A nanobody against a Parcubacteria sigma factor domain protein

An arginine stands in the middle of this site, projecting from a helix with two more arginines, a leucine and a glutamate close by. The target is an RNA polymerase sigma factor 70 region 4 type 2 domain-containing protein from the Parcubacteria group, and the binder is a 120-residue nanobody. All structures and outcomes here are computed, and none has been checked by experiment.

Target sequence: MLQEEKVRKIVRLYVQEHLSMAQIAARLDISATTVQSYLIRGGIKRRTISEGVYQSYHSRFHKQAFVLKKKLTRAEFKLKVAGVMLYWGEGAKGHGSVRFANSDPDMIRLFLRFLREICGVDEKRITAIVHYYPDHNLHFLQDFWSKRTGIPLVRFYKPHMHTGRTGSYKTKSRHGTLAVNYCDKKLLGQILEWIQEYRK

Starting nanobody: EVQLVESGGGLVQAGGSLRLSCAASGFTVDRRAMTWYRQAPGKEREWVAAIYGRNSTDYADSVKGRFTISRDNSKNTVYLQMNSLKPEDTAVYYCNVWLTDEDFKFTDYWGQGTQVTVSS

Here is the predicted structure of the unmutated complex.
Amino acid sequence: MLQEEKVRKIVRLYVQEHLSMAQIAARLDISATTVQSYLIRGGIKRRTISEGVYQSYHSRFHKQAFVLKKKLTRAEFKLKVAGVMLYWGEGAKGHGSVRFANSDPDMIRLFLRFLREICGVDEKRITAIVHYYPDHNLHFLQDFWSKRTGIPLVRFYKPHMHTGRTGSYKTKSRHGTLAVNYCDKKLLGQILEWIQEYRK
Amino acid sequence: EVQLVESGGGLVQAGGSLRLSCAASGFTVDRRAMTWYRQAPGKEREWVAAIYGRNSTDYADSVKGRFTISRDNSKNTVYLQMNSLKPEDTAVYYCNVWLTDEDFKFTDYWGQGTQVTVSS
Repeated sequence: MLQEEKVRKIVRLYVQEHLSMAQIAARLDISATTVQSYLIRGGIKRRTISEGVYQSYHSRFHKQAFVLKKKLTRAEFKLKVAGVMLYWGEGAKGHGSVRFANSDPDMIRLFLRFLREICGVDEKRITAIVHYYPDHNLHFLQDFWSKRTGIPLVRFYKPHMHTGRTGSYKTKSRHGTLAVNYCDKKLLGQILEWIQEYRK
Repeated sequence: EVQLVESGGGLVQAGGSLRLSCAASGFTVDRRAMTWYRQAPGKEREWVAAIYGRNSTDYADSVKGRFTISRDNSKNTVYLQMNSLKPEDTAVYYCNVWLTDEDFKFTDYWGQGTQVTVSS
């Protein structure tokens, strides 16, 4: 039953969302071999080389990983600065991925505005992970964050449960923490370059 | 002042079509995440469709393939084209955006809604 749910999810990403096995593996934090195993269980043949070439051909007319907005209004410049400062304070600086985590839905939404409006990211590549504690209802938390961010549940990846011995739920958000992820080295480099401008 | 004004609702028979409009003022819709919600009598407001920067879109499973969200930046308007309408699509439809002011104070903006009624 749980295994069938995983198979169904992986098949949906592969067939309906047209993700590669590598993209699915990255989003679900599992190996590509494991993704292939689940696709085989779901009765899905691996796409042929011709299908892969066809998908690559059609994807060249799809959006770049990001398209920076060139001319900014005053409000857009303030949004850019806000997003850069949020990332400097709480963003992951290594490992080739833009990753921002926070328990405040408004901070998450502000960072998402920065990614969407200033950086012009590919929405289908925005993913999310909920961090929660054992006394949280995971389904409720994922629904809460999905509604607040506009990120569909299919792009919520393996959640992380913390069994933490301190920081009672009274001192933490009732809705846990959301980690927003955009796996692109060049965008991370761009954000770090903007941060570096403030260090000089 | 930020405002959202929905229009285009009405009474339609099952299988019919409507196009809803959400005219925005006080901000530009370009690259903005904009969302349609609906609320049927006695039910909670539910998410229907969203359009994002670079015009990527997402839909609720219940409307996927039947509804299309789009925007026209020159008219500062977001649309919801609704085809193959069913009685269960009967609801008040709202558009939504959330914005920040210069002090990064968040405000969710909603239109007043437009009624869609699908008769069997």

Numbering runs sequentially along each chain, with no antibody scheme applied. The central arginine is the target's R113, and its neighbors are R109, L110, R116 and E117. The nanobody's CDR3 lies along this helix, with W98 against R109 and R113, and F104 and F106 against L110. In CDR1, R31 and R32 both reach the target's E117. CDR2 places Y52 against R116 and E123, while R54 hydrogen bonds to the backbone of the target's Q64 and G120. This design is the first baseline, and a mutant takes over only if it ranks better.

The first mutant combines Y to T at position 52 with G to F at position 53, both in CDR2, and is predicted to bind worse. In the baseline, Y52 rests on the target's R116 and E123 and hydrogen bonds to the backbone of G150, while G53 just grazes R116. The mutant cannot be placed reliably on the target. Threonine may be too short, or phenylalanine too bulky, but the pair does not separate these possibilities.

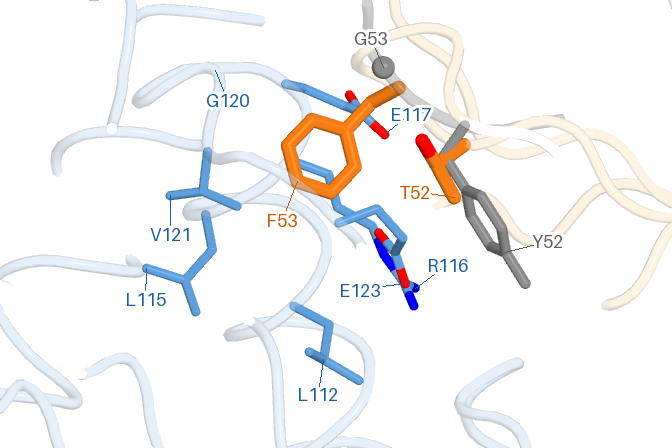
Y to T at position 52 and G to F at position 53, laid onto the baseline pose near R116, E117 and E123, with old side chains gray, new ones orange and target residues blue. Here and below, any dashes link polar atoms that lie close in one sampled model; some don't hold up in repeat predictions, and the text doesn't count them.

With N to G at position 55, also in CDR2, predicted affinity decreases. N55 has no steady contact with the target, yet the glycine mutant has no dependable binding pose. The contacts do not explain this, though glycine may loosen the loop that presents R54.

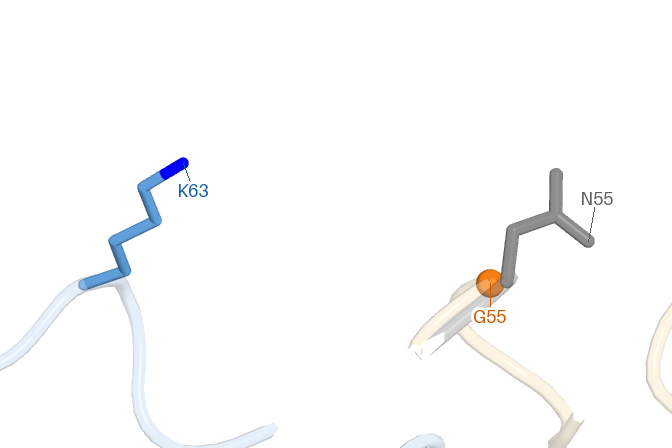
N to G at position 55, with the target's K63.

R to W at position 32, in CDR1, reduces predicted binding. R32 packs against the target's E117 and forms a salt bridge with it, at the price of sitting near the like-charged R113. Tryptophan would remove that repulsion, but it also gives up the bridge and brings a large ring between charged residues. No convincing complex emerges.

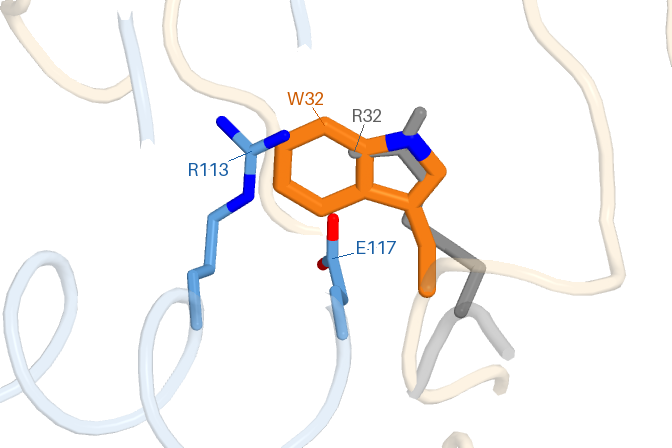
R to W at position 32, laid onto the baseline pose beside the target's R113 and E117.

F to Y at position 104, in CDR3, ranks worse. F104 lies against the target's A82, L110 and K78, whose long side chain also offers hydrocarbon surface. Tyrosine adds only a hydroxyl, yet the pose becomes uncertain. This largely nonpolar patch may have neither room nor a hydrogen-bond partner for it.

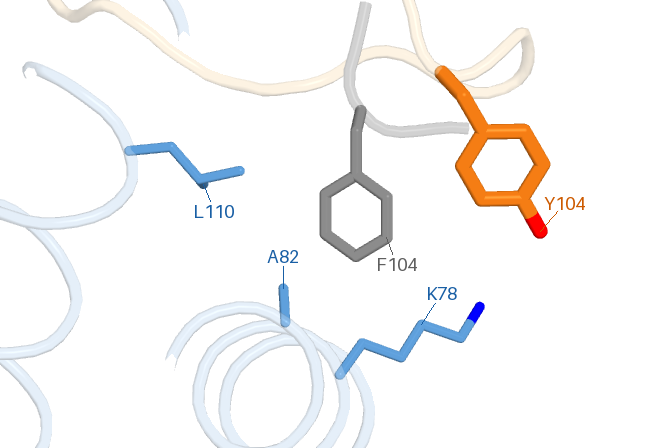
F to Y at position 104, with the target's K78, A82 and L110.

D to E at position 108, in CDR3, leaves predicted binding essentially unchanged. D108 forms a salt bridge with the target's R109, whereas the longer E108 finds no stable partner. The backbone hydrogen bond from the nanobody's E102 to the target's K78 also disappears. These losses cost surprisingly little here, but nothing is gained and D108 stays.

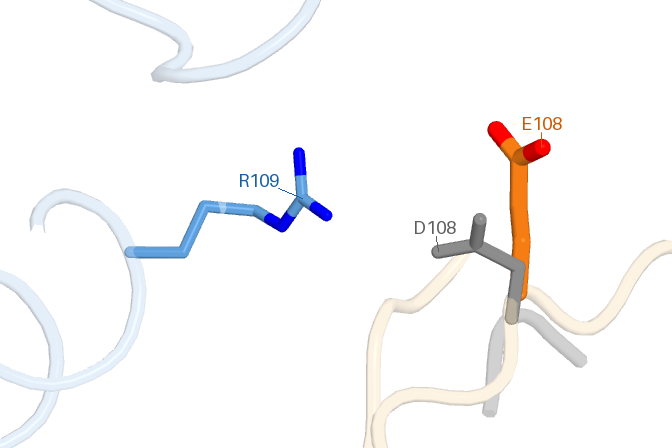
D to E at position 108, with the target's R109.

W to I at position 98, in CDR3, gives a predicted loss. The broad ring of W98 lies against the target's R109 and R113, and an electron-rich aromatic face is a natural partner for arginine. The isoleucine mutant has no well-defined placement, which suggests that a smaller hydrophobic group cannot do the same job.

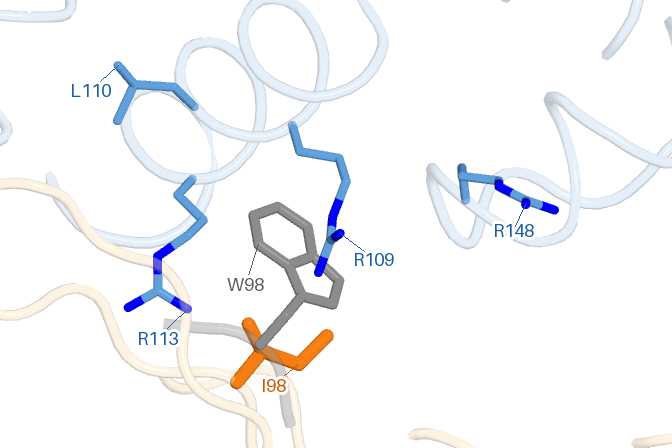
W to I at position 98, with the target's R109, L110, R113 and R148.

Pairing R to E at position 32 with S to D at position 56 lowers predicted affinity. R32 is bridged to the target's E117, while S56, in CDR2, only brushes K63, E123 and K124. The modelled complex is too uncertain to yield new contacts. E32 could attract R113 but would face its own charge at E117, and D56 might likewise repel E123. Either mutation could be responsible.

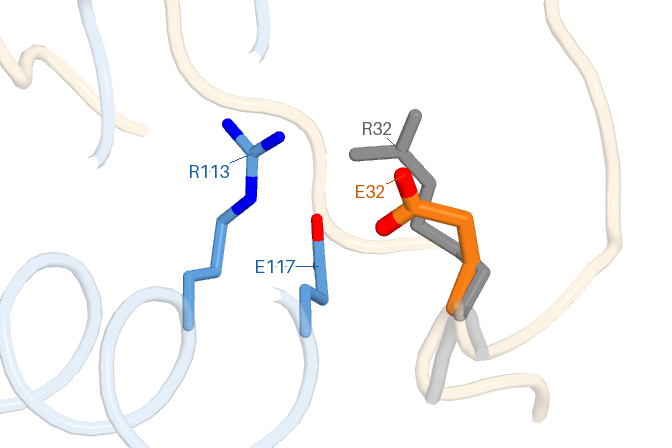
R to E at position 32, laid onto the baseline pose beside the target's R113 and E117.

F to I at position 104 is predicted to bind worse. The phenyl ring spans the target's K78, A82 and L110, and with isoleucine in its place the nanobody settles into no clear pose. Taken with the tyrosine result, this suggests that the patch prefers a side chain that is both flat and entirely nonpolar.

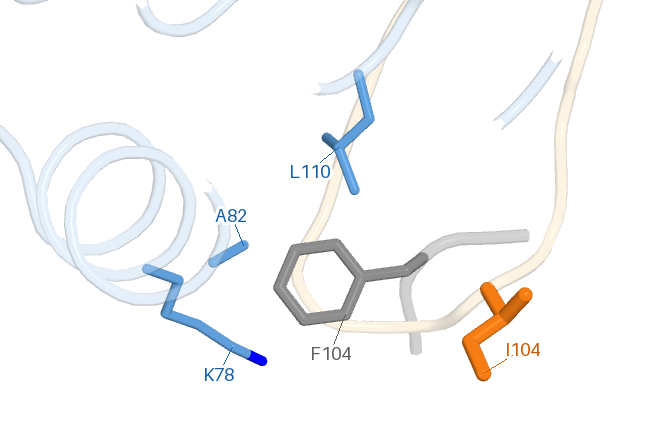
F to I at position 104, laid onto the baseline pose beside the target's K78, A82 and L110.

Y to K at position 52 produces a large predicted gain. K52 keeps the packing on the target's R116 and E123, and lies against G150 without the tyrosine's hydrogen bond. Elsewhere, the nanobody's S56 now meets E123 and W98 reaches L110. In exchange, R31 leaves the target's K69, and T57 and D58 both let go of K124. A slim, flexible, positive side chain may suit the neighborhood of E123 and let the nanobody seat differently, although no salt bridge appears there. This mutant becomes the baseline.

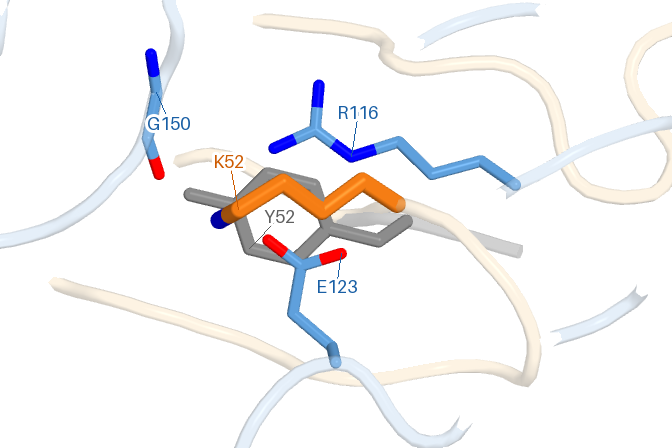
Y to K at position 52, with the target's R116, E123 and G150.

R to K at position 32 improves predicted binding. Lysine keeps the packing and salt bridge with the target's E117, adds a bridge to E76, and in this model stays clear of R113. Since the tryptophan and glutamate mutants both ranked worse, the position seems to want a positive charge, with lysine's compact tip perhaps fitting more easily than arginine's. The baseline now carries K32 and K52.

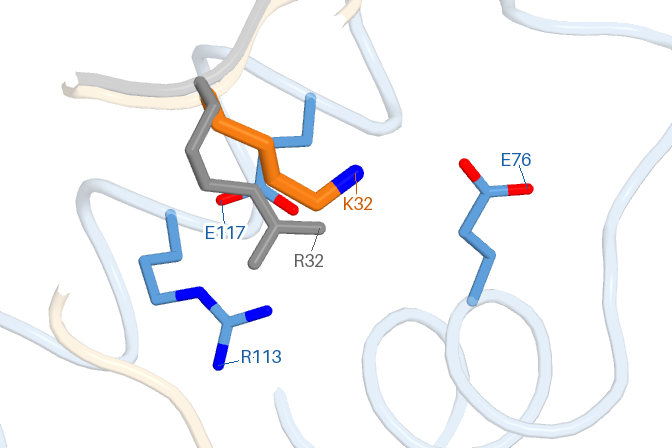
R to K at position 32, with the target's E76, R113 and E117.

D to E at position 58, in CDR2, ranks about level with the baseline. By now D58 makes only glancing contact with the target's G150, and E58 is just as marginal against P152 and R155. The nanobody's R54 picks up packing on G120. Acid length seems to matter little at this edge of the interface, and D58 is kept.

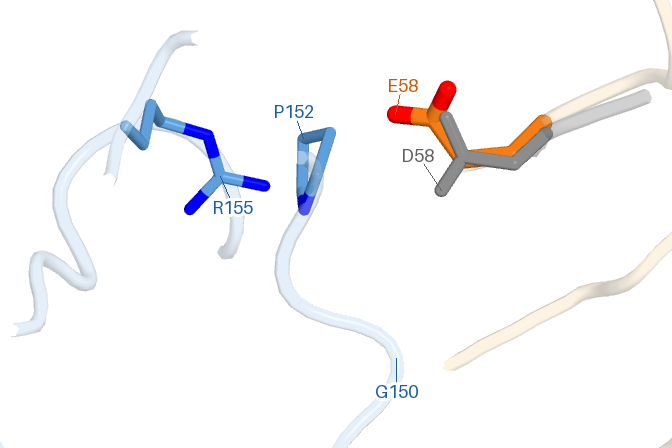
D to E at position 58, with the target's G150, P152 and R155.

K to Y at position 52 restores the original residue, and predicted affinity decreases sharply. Tyrosine touches the same target residues as lysine, R116, E123 and G150, and even recovers its hydrogen bond to G150. The nanobody's R31 trades R116 for K69, R54 gains G120, and W98 loses D106. These shifts do not account for so large a drop, but the preference for lysine now holds with either residue at position 32. An extra hydrogen bond is no guarantee of a better design.

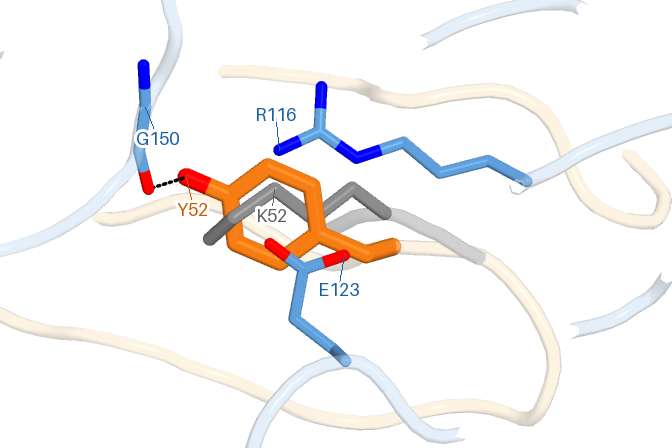
K to Y at position 52, with the target's R116, E123 and G150.

G to T at position 53 ranks far worse. Glycine only skims the target's R116, and threonine leaves the complex without a credible pose. There may be no room for a side chain, or the loop may need a backbone conformation that glycine adopts most easily. Either reading also fits the earlier mutant containing F53.

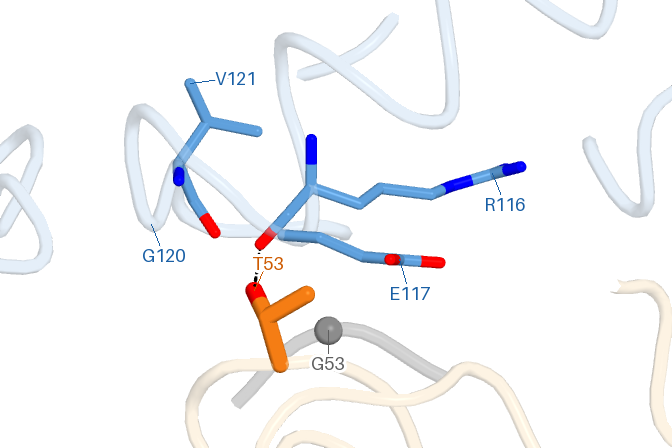
G to T at position 53, with the target's R116, E117, G120 and V121.

D to E at position 108, tried on the baseline with K32 and K52, reduces predicted binding. Again the salt bridge to the target's R109 goes, and this time the nanobody's W98 also comes away from D106, L110 and R113, while K32 moves near the like-charged R113. New packing of F106 on R109 and R54 on G120 does not compensate. The same mutation was neutral earlier, so its cost appears to depend on how the rest of the nanobody sits.

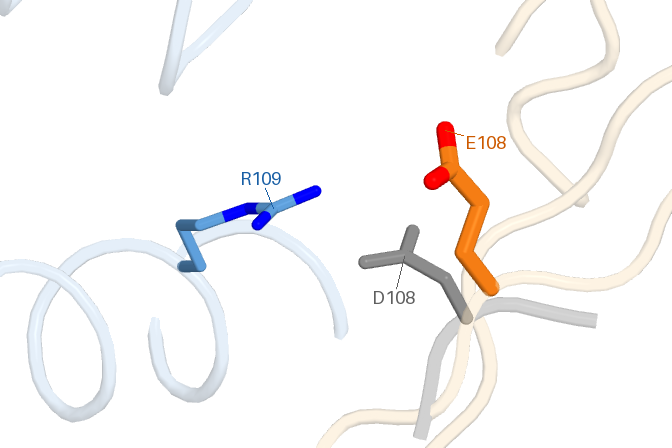
D to E at position 108, with the target's R109.

With L to E at position 99 and T to S at position 100, both in CDR3, predicted affinity increases. L99 and T100 each make only faint contact with the target's R113 in the baseline. S100 remains peripheral, but E99 forms a salt bridge with that arginine. The nanobody's W98 adds a backbone hydrogen bond to R113, R54 packs on G120, and K32 comes close to R113, a repulsion the new acid may soften. The bridge is a plausible source of the gain, though neither mutation is tested alone. Both are carried forward.

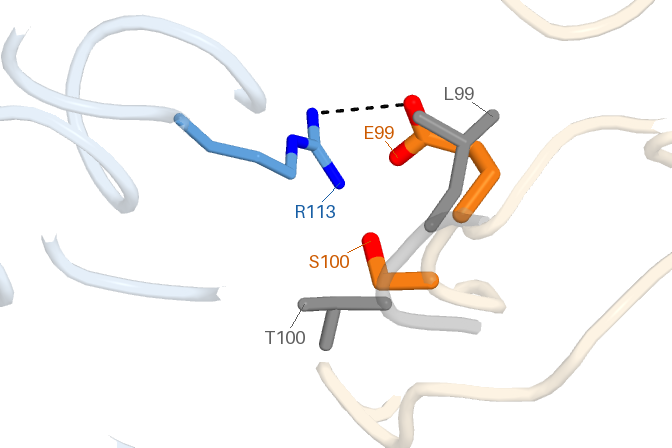
L to E at position 99 and T to S at position 100, with the target's R113.

That mutant is the best design overall. It carries K32, K52, E99 and S100, ranks far better than the start, and has a confidently predicted interface. In its model, the nanobody's D30 pairs with the target's K69, and K32 keeps its bridge to E117 but no longer reaches E76.

Final nanobody: EVQLVESGGGLVQAGGSLRLSCAASGFTVDRKAMTWYRQAPGKEREWVAAIKGRNSTDYADSVKGRFTISRDNSKNTVYLQMNSLKPEDTAVYYCNVWESDEDFKFTDYWGQGTQVTVSS

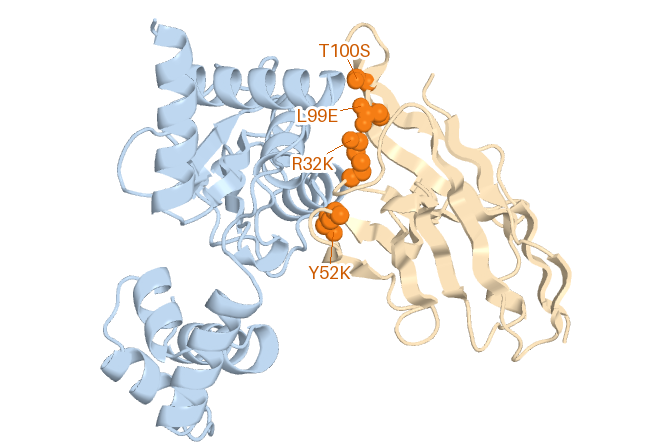
The whole final complex, with the target pale blue, the nanobody pale orange and side chains that differ from the start as orange spheres.

For this target, the predictions favor a CDR3 that meets the basic helix with rings and acids: tryptophan at position 98 across R109 and R113, glutamate at 99 (tested only alongside serine at 100) for R113, and aspartate at 108 for R109. Phenylalanine suits position 104, against the patch around A82. Toward the target's acids they favor lysine, at position 32 facing E117 and at 52 beside E123, where the largest gain arises. The nanobody's R31, R54 and F106 contact the target in both the first and final designs, but are never varied. The predictions argue against isoleucine at 98 or 104, a hydroxyl on the ring at 104, a longer acid at 108, losing the positive charge at 32, and tyrosine at 52. They also favor leaving G53 and N55 alone, even though both make almost no contact.